A tryptophan on one of the target's helices is the landmark of this binding site, and side chains from all three helices of the starting binder gather around it. The target is a MobA-like NTP transferase domain-containing protein from Chloroflexota, and the binder is a 68-residue minibinder. Every structure and binding effect described here is a model's prediction, not an experimental finding.

Target sequence: MDAIITAGGIPRPEDPLYTYSHGDSKALIEVAGKAMIQWVLDALGDAKRVDNVIVVGLSSKSGVTCKKPIYFVSNQGRMLANIVAGVDKALELNKKSQHVLLVSSDIPALKAEMVDWLVDTCMETKDDLYYGICPRDVMEKRFPNSKRTYTKLKDIELCGADINVIHVSMATEHLDLWESLIGSRKNAFRQASMVGWDTAFQLATRSITLDDLVEKACRRIGVKGRAIIWDQAEPCMDVDKPHQLELLREDLEKQQRKSAAKARSAAKKTTKKPAKPKPEAKPIKKGSRGAKKASTLTARTKLKAGK

Starting binder: MKLTPEDAAELVADYSLDRILFPKNLSEEDEEEYEELLERFAEAYQEGDEEGLIEVAEDLMEFIERVQ

Structure prediction before any mutation:
């Protein structure tokens, strides 16, 4: 599956990370010794299910790299236009492409195994949109004080994921619907006629379930959508605020120290075993991050302008 | 701008979906303001208060414009 990573966001003076960007892309802000986007590109490059990587909003002069074939598309000035340009590039590379990954550049804790799990989980069905969510308790357990905004429903409190899967028809055939969802208040008024007063009341009183909301929004949009419930927070932990930047710096520095310690330990064991068909390999990783089967709910569209 | 009571329901539904589809990082004060707007919507709807619904629609539109 080709991956489209959006990196066109330049912080404005009112944005919390404005002073950290120095008038450049948010994606190039350094986190634990690497550009924020470089952490994401490394995860995509290590992912077995990723083929091509398409960066929208940076040029090859940015110095970013990937183990997979990497392509650059110029910033189109709007998130939806960037997504469409990325999909057009994916179809240019492979005219038979059906699904693509949409990846934000501001999730530096993302791991390759999470990308592979998402792709495998999404390909169990034939839907147009696979929208990731993270339960509040999962998010806060991994990243205490994340200060994420949660949506509160009857049965769950959740935040949206920053890595999702779409069918290419979402960018080619449903563009008007996407412009309606992310557009101005003018577009908002055209859509509510299908939702009704009872749904608005249920939303306001937190008396609608995730499943019911997903079903109603899919009917309104006219697409097949599926919610993907994460048991890991990293795909949903974006960096928008200074404290989140510091949280991710500390987390990734800690991981770098652990990786360096494991590398030194593995090198010692290798030099002690001079022989033979297979030296005794040691488990280098003892993480409990086993992939879970997706909790399958009908998903919603994710097309977001700048994080 | 001339808003209707129906506009309040449309704004509540559309912004609720927008918050799911486009992850947000709002302040505690902004989250409190939003929750107050939702409470005002629910009360005005239950009471059939059309003026209250128009006021909520106006305030919610201003809120959404400010925090987007």
């Amino acid at each position: 599956m080709d991956a489209i990573i959006t990196a066109g966001g330049i912080p404005r003076p009112e944005d919390p990370l404005y002073t950290y960007s120095h008038g450049d892309s948010k994606a190039l802000i350094e986190v634990a010794g690497k550009a924020m986007i470089q952490w994401v590109l490394d995860a995509l490059g290590d992912a077995k299910r990723v083929d091509n990587v398409i960066v929208v909003g940076l040029s090859s002069k940015s110095g970013v790299t990937c183990k997979k074939p990497i392509y650059f598309v110029s910033n189109q000035g709007r998130m939806l236009a960037n997504i469409v340009a990325g999909v057009d590039k994916a179809l240019e590379l492979n005219k038979k492409s059906q699904h693509v990954l949409l990846v934000s550049s501001d999730i530096p804790a993302l791991k390759a195994e999470m990308v592979d799990w998402l792709v495998d989980t999404c390909m169990e069905t034939k839907d147009d949109l696979y929208y990731g969510i993270c339960p509040r308790d999962v998010m806060e357990k991994r990243f205490p004080n994340s200060k994420r905004t949660y949506t509160k429903l009857k049965d769950i409190e959740l935040c949206g994921a920053d890595i999702n899967v779409i069918h290419v028809s979402m960018a080619t055939e449903h563009l008007d619907l996407w412009e309606s969802l992310i557009g101005s208040r003018k577009n908002a008024f055209r859509q509510a006629s299908m939702v009704g007063w009872d749904t608005a009341f249920q939303l306001a009183t937190r008396s609608i379930t995730l499943d019911d909301l997903v079903e109603k929004a899919c009917r309104r949009i006219g697409v097949k959508g599926r919610a993907i419930i994460w048991d890991q927070a990293e795909p949903c932990m974006d960096v928008d605020k200074p404290h989140q930047l510091e949280l991710l710096r500390e987390d990734l520095e800690k991981q770098q120290r652990k990786s360096a310690a494991k590398a030194r330990s593995a090198a010692k064991k290798t030099t002690k075993k001079p022989a033979k068909p297979k030296p005794e390999a040691k488990p280098i990783k003892k993480g409990s991050r086993g992939a879970k089967k997706a909790s399958t709910l009908t998903a919603r569209t994710k097309l977001k302008a700048g994080k | 701008m001339k808003l209707t009571p129906e506009d309040a329901a449309e704004l509540v539904a559309d912004y609720s979906l927008d918050r799911i589809l486009f992850p947000k990082n709002l302040s505690e004060e902004d989250e409190e303001e939003y929750e107050e707007l939702l409470e005002r919507f629910a009360e005005a709807y239950q009471e059939g208060d059309e003026e209250g619904l128009i006021e909520v629609a106006e305030d919610l539109m201003e809120f959404i414009e400010r925090v987007q």

That tryptophan is the target's Trp197. The binder's first helix runs from it toward the target's strand residues Tyr131 and Leu158. A binder loop then follows the target's Arg148 and Thr149, and the second helix returns across the target's Ala204 and Phe201. All replacements are in the binder, and each step starts from, and is compared with, the best design so far. Residues numbered above 68 always belong to the target.

In this binder, Ala13→Leu/Asn25→Asp/Gln68→Asp is predicted to boost binding. On the first helix, Ala13 touches the target's Val195, whereas the longer leucine reaches Thr199 and Arg220. In the loop, Asp25 turns the asparagine's hydrogen bond with the target's Arg148 into a salt bridge and keeps the bond to Gln244, though it lies near the like charges of Asp238 and Asp240. The binder's last residue only grazes the target's Arg12 in either form. Fuller packing or the new charge pair may explain the gain, but neither is isolated. All three replacements are carried forward.

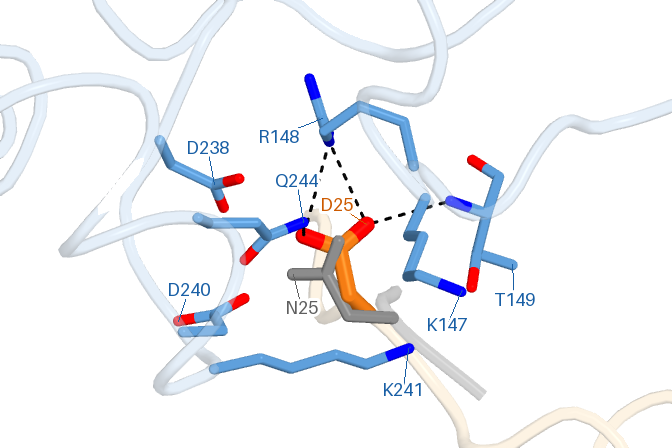
Asn25→Asp, with the old side chain in gray, the new one in orange, and target residues including Arg148, Asp238, Asp240 and Gln244 in blue. Only one of the repeated predictions is pictured each time, with dashes for its possible hydrogen bonds; the text counts only contacts that most of the models share.

Bearing Thr4→Trp/Glu10→Trp/Ile20→Met, the binder is expected to bind less strongly. Position 4 has no lasting target contact either way. On the first helix, Trp10 gives up the glutamate's salt bridge with the target's Arg190 and leans on Phe189. Met20 keeps the backbone hydrogen bond to Tyr131 but trades packing against that residue for Leu213. The binder's Arg19 also loses its hydrogen bond to the backbone of Tyr150, so lost polar contacts may contribute. The replacements are dropped.

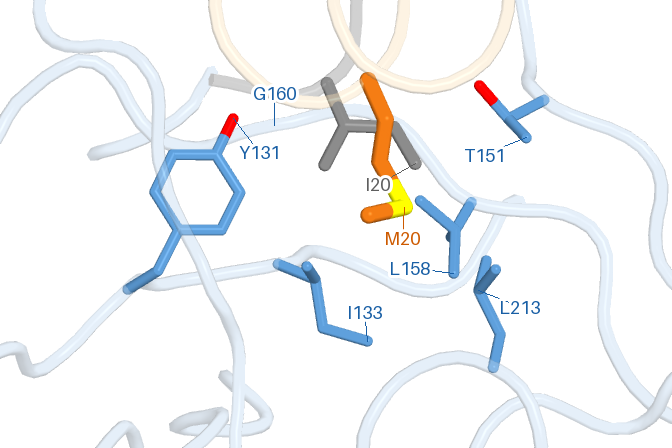
Ile20→Met among the target's Tyr131, Thr151, Leu158 and Leu213.

The Ser16→Ile/Ile20→Leu variant's predicted engagement with the target fades sharply. Position 16 rests against the target's Leu203 before and after. Leu20 still meets Thr151 and Leu158 but no longer nestles against Tyr131, and the binder's Arg19 again loses its bond. Isoleucine branches closer to the backbone than leucine or methionine does, which may suit this spot, although position 20 never changes alone. Neither replacement is kept.

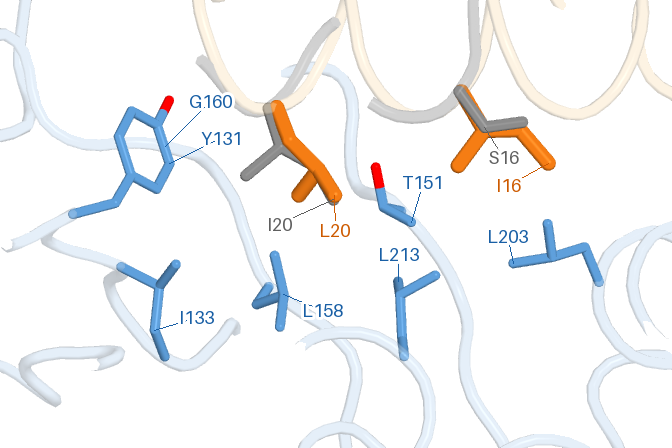
Ser16→Ile/Ile20→Leu beside the target's Tyr131, Thr151, Leu158 and Leu203.

In this binder, Leu13→Tyr/Leu21→Phe leaves modelled binding about the same. Tyr13 keeps the leucine's partners and adds the target's Val195 and Leu203. At the end of the first helix, Phe21 stays on Tyr131 and adds Leu181. Meanwhile, the binder's loop loses contacts from Pro23 to Gly160 and from Leu26 to Lys241, perhaps offsetting what the larger rings gain. The best design so far stands.

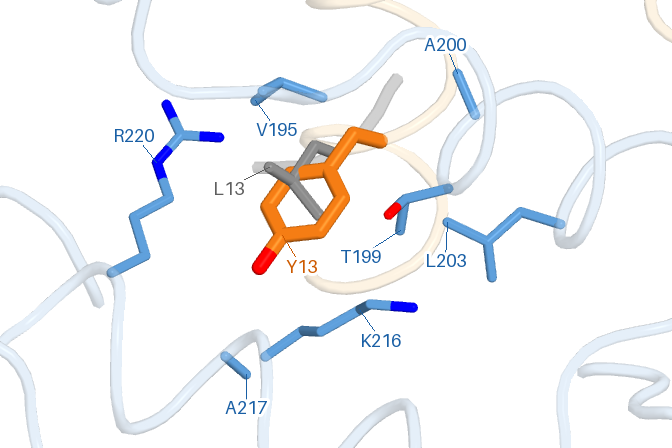
Leu13→Tyr with the target's Val195, Thr199, Leu203 and Arg220.

With Phe22→Tyr/Lys24→Pro/Glu31→Asn, the binder is predicted to hold the target less strongly. In the loop, Phe22 lies against the target's Met79 and Trp178, while Tyr22 merely brushes Ile182, possibly because a hydroxyl is unwelcome on this greasy patch. Pro24 removes a positive charge near the target's Arg12 and contacts Thr149, but its neighbors Pro23 and Asp25 lose packing. Position 31, on the second helix, is marginal in both forms. The set is discarded.

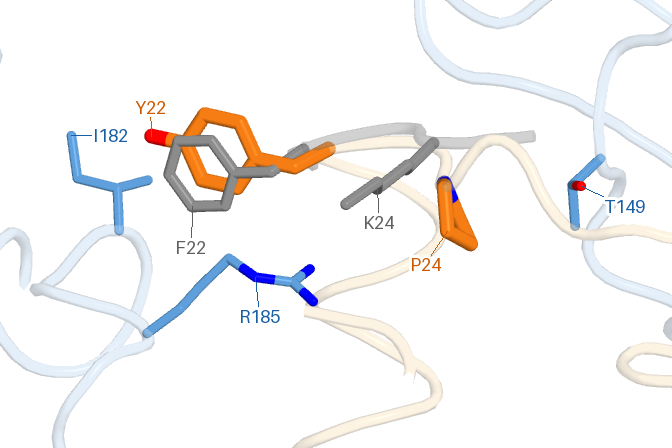
Phe22→Tyr/Lys24→Pro near the target's Thr149, Ile182 and Arg185, with the old binder laid onto the new pose.

The Leu13→Ile/Ser16→Asn variant's computed engagement remains roughly steady. Ile13 retains the target's Thr199 and Arg220 and adds Gly196 and Ala200, while Asn16 sits on Leu203 as the serine does. The binder's Glu10 gains a salt bridge with Arg220, and its Tyr45 loses a hydrogen bond to Asp198. Position 13 thus seems to accept several bulky, largely nonpolar shapes. Leu13 and Ser16 stay.

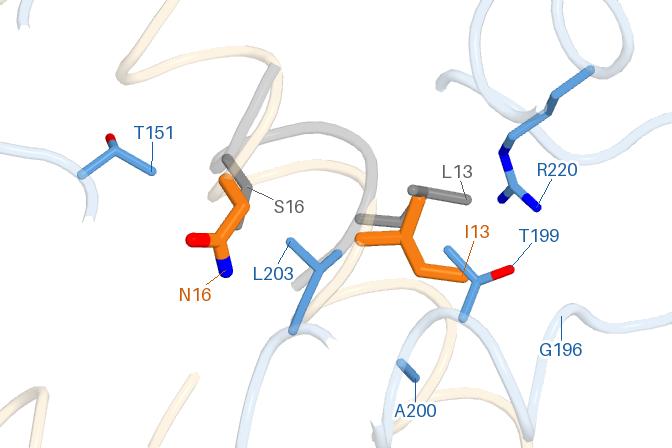
Leu13→Ile/Ser16→Asn facing the target's Gly196, Thr199, Ala200, Leu203 and Arg220.

In this binder, Ala9→Pro/Leu21→Met reduces predicted binding. Both keep their partners, the target's Trp197 for position 9 and Tyr131 for position 21. However, the binder's Phe41 and Leu53 come away from Trp197. Proline cannot donate a helical backbone hydrogen bond, so it may distort the first helix and loosen this cluster, though the methionine could also matter. Neither is retained.

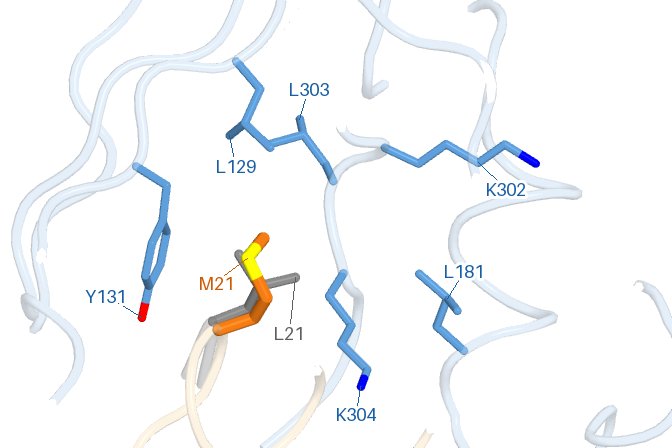
Leu21→Met with target residues including Leu129, Tyr131 and Leu181.

Bearing Leu17→Ile/Asp18→Ile, the binder is expected to bind more strongly. On the first helix, Ile17 keeps contact with the target's Ala217 and lets go of Leu213. Asp18 hardly reaches the target's Leu181, whereas Ile18 settles against it. The binder's Asp14 also gains Leu181 and its Leu21 gains Trp178, even as Ile20 loses its hold on Tyr131. Exchanging a charge for a hydrocarbon beside a leucine is a plausible source of the gain, but the two replacements are not tested separately. Both join the best design so far.

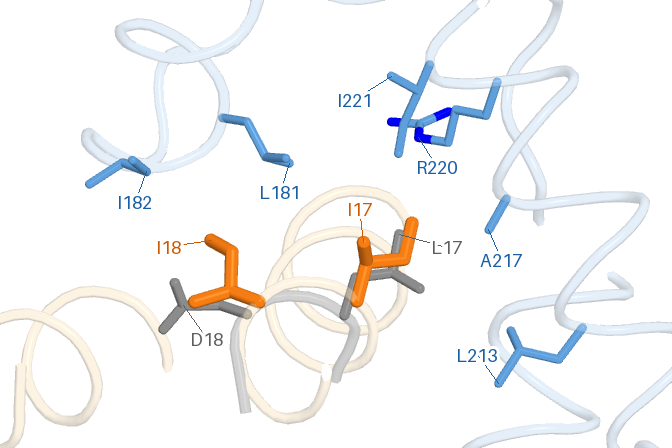
Leu17→Ile/Asp18→Ile alongside the target's Leu181, Ile182, Leu213 and Ala217.

The Asp25→Leu/Ala42→Met variant's modelled engagement falls steeply. Asp25 ties the loop to the target's Arg148, Thr149, Asp240 and Gln244. A leucine side chain can form neither salt bridges nor hydrogen bonds, and Leu25 turns up against the nonpolar Met79 and Ile182 instead, suggesting that the loop has moved. On the second helix, Met42 meets Ala204 and Thr205 in place of the alanine's partner, Phe201. The pair is set aside.

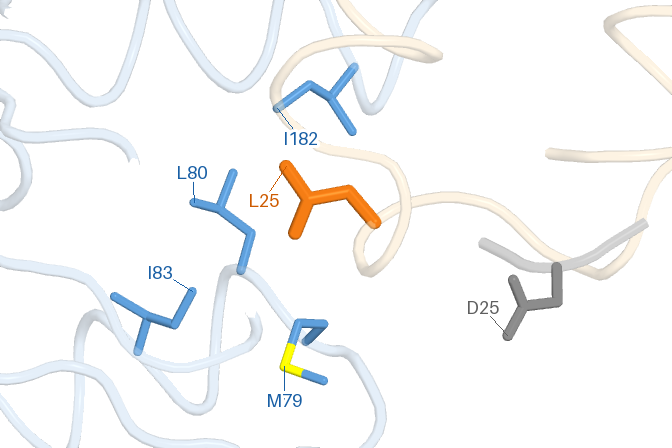
Asp25→Leu near the target's Met79, Leu80, Ile83 and Ile182, with the old binder superimposed on the new pose.

In this binder, Ala9→Phe/Pro23→Ser is predicted to reduce binding greatly. Phe9 stays on the target's Trp197 and adds Gly196, and Ser23 adds a hydrogen bond to the backbone of Gly160, which the proline already touches. These direct contacts do not explain the loss. The binder's Pro5 and Glu6 do lose Trp197 and Val195 respectively, so the ring may crowd the helix's start, or the loop may miss proline's rigidity. Both replacements are dropped.

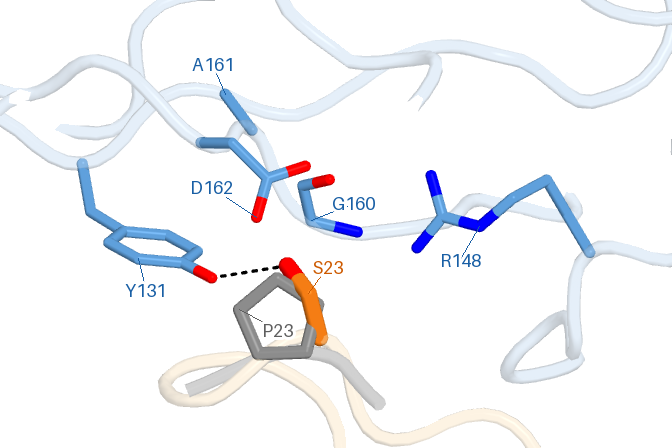
Pro23→Ser beside the target's Gly160, Ala161 and Asp162.

With Asp7→Trp/Leu11→Thr/Ser16→Tyr, all on the first helix, the binder is computed to bind far less strongly. Trp7 forfeits the aspartate's salt bridge with the target's Lys186 and only skims Arg185. Thr11 loses the leucine's faint contact with Ser184. Tyr16 keeps Leu203 and extends to Thr151, while the binder's Ile20 loses Thr151 and Arg19 loses Tyr150, as though the ring displaces them. None is carried forward.

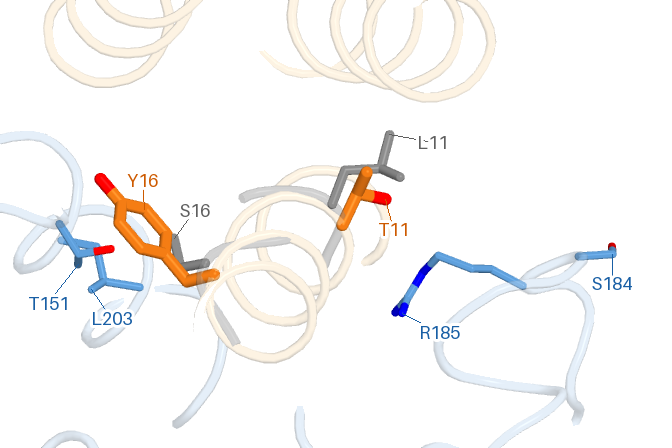
Leu11→Thr/Ser16→Tyr with the target's Thr151, Ser184, Arg185 and Leu203.

The Glu6→Arg/Leu38→Arg variant's engagement is expected to weaken greatly. Near the start of the first helix, Arg6 touches the target's Val195 and Trp197 just as the glutamate does. On the second helix, Arg38 stays against Ala204 and hydrogen-bonds to its backbone, but brings a positive charge close to Arg206. Repulsion may outweigh that new bond, and the binder's Pro5 and Arg19 also lose contacts. The best design so far is unchanged.

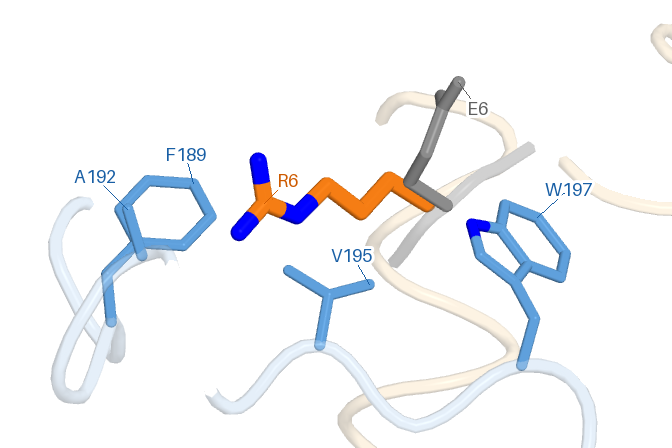
Glu6→Arg next to the target's Phe189, Ala192, Val195 and Trp197.

In this binder, Leu38→Arg/Leu53→Glu cuts predicted binding severely. Arg38 again sits on the target's Ala204, close to Arg206. On the third helix, Leu53 presses against Trp197, but Glu53 scarcely reaches it. Arg38 is common to this step and the previous one, which makes it a suspect, although a carboxylate beside the tryptophan could be costly too. Both leucines stay.

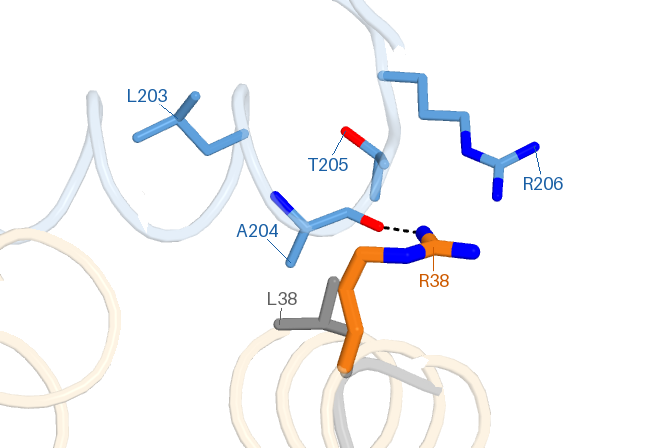
Leu38→Arg against the target's Leu203, Ala204, Thr205 and Arg206.

Bearing Val12→Trp/Ile18→Arg/Glu35→Ala, the binder is predicted to bind much less strongly. Beforehand, Val12 fits against the target's Ala200, Ile18 covers Leu181, and Glu35 on the second helix forms salt bridges with Lys152 and Arg206. The variant cannot be placed reliably on the target, so its contacts are unknown. Excess bulk, a charge on a nonpolar patch and lost salt bridges are all possible causes. The set is discarded.

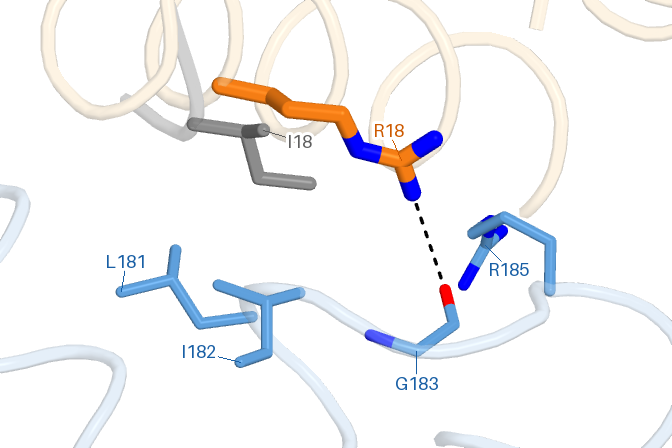
Ile18→Arg with the target's Leu181, Ile182, Gly183 and Arg185.

The Asp25→Thr/Glu31→Gln/Leu38→Tyr variant's computed engagement drops a long way. Thr25 hydrogen-bonds to the target's Arg148 and Asp238, but lacks the salt bridge and the bond to Gln244. Gln31 still touches Thr149 without the hydrogen bond that Glu31 now makes there, and Tyr38 remains on Ala204. The binder's Arg19 loses its bond once more. A weakened polar network around the loop may be responsible, and nothing is kept.

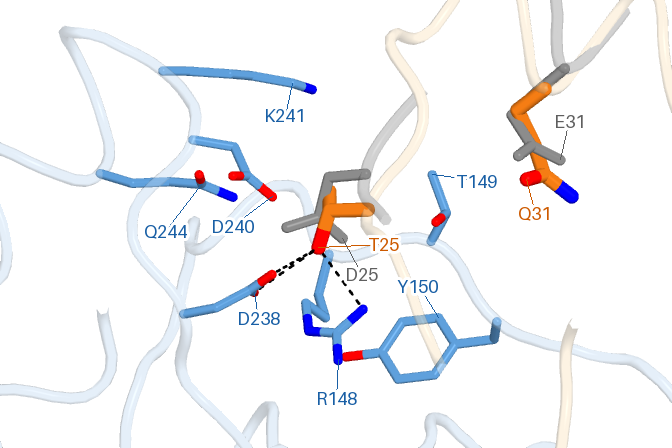
Asp25→Thr/Glu31→Gln among the target's Arg148, Thr149, Asp238, Asp240 and Gln244.

In this binder, Glu31→Asn/Phe41→Glu greatly reduces modelled binding. Glu31 hydrogen-bonds to the target's Thr149, and Phe41 reaches from the second helix to Trp197, Ala200 and Ala204. No trustworthy arrangement emerges for the variant. Putting a charge where an aromatic ring fills a nonpolar cluster seems the likelier cause, but Asn31 also appears in an earlier losing step and cannot be cleared. Neither replacement is adopted.

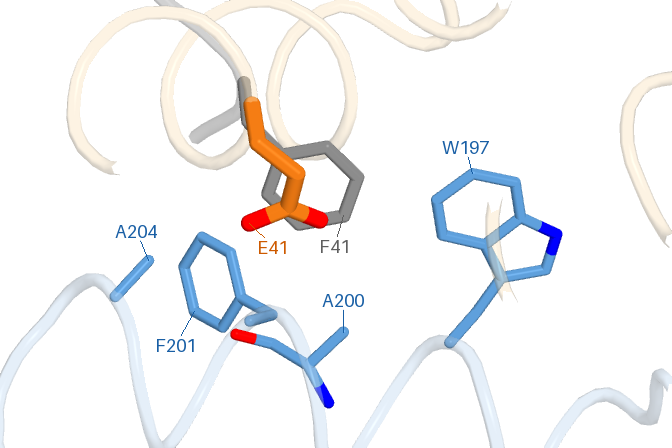
Phe41→Glu with the target's Trp197, Ala200, Phe201 and Ala204.

The best design overall carries Ala13→Leu/Leu17→Ile/Asp18→Ile/Asn25→Asp/Gln68→Asp. It is predicted to bind far better than the starting binder, and its interface is modelled with confidence.

Final binder: MKLTPEDAAELVLDYSIIRILFPKDLSEEDEEEYEELLERFAEAYQEGDEEGLIEVAEDLMEFIERVD

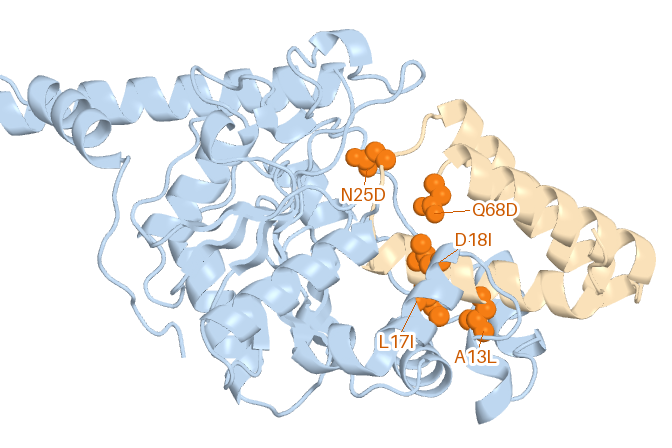
The whole final complex, with the target in pale blue, the binder in pale orange, and side chains that differ from the start as orange spheres.

Because every step changes several residues, the lessons for single positions are inferences. The predictions favor a close nonpolar fit around the target's helix from Trp197 to Ala204, supplied by the binder's Pro5, a small Ala9, Val12, Leu38, Phe41, Tyr45 and Leu53. Along the binder's first helix, they favor a sizeable hydrophobic residue at 13, a small polar one at 16, and isoleucines at 17, 18 and 20, facing the target's Ala217, Leu181 and Leu158 respectively. In the binder's loop, they favor Phe22, Pro23 and an aspartate at 25 to pair with the target's Arg148. The binder's acidic Asp7 and Glu35 complement other basic target residues, and Arg19's bond to the target's Tyr150 looks worth preserving, since the variants seen to lose it all fare worse.

The predictions disfavor designs that put charges at the binder's nonpolar positions 18, 38, 41 or 53, proline or a large ring at 9, bulky hydrophobic side chains at 16, or tryptophan at 12. Extra contact alone is not enough for this target: the favored side chains match the local chemistry and leave room for their neighbors.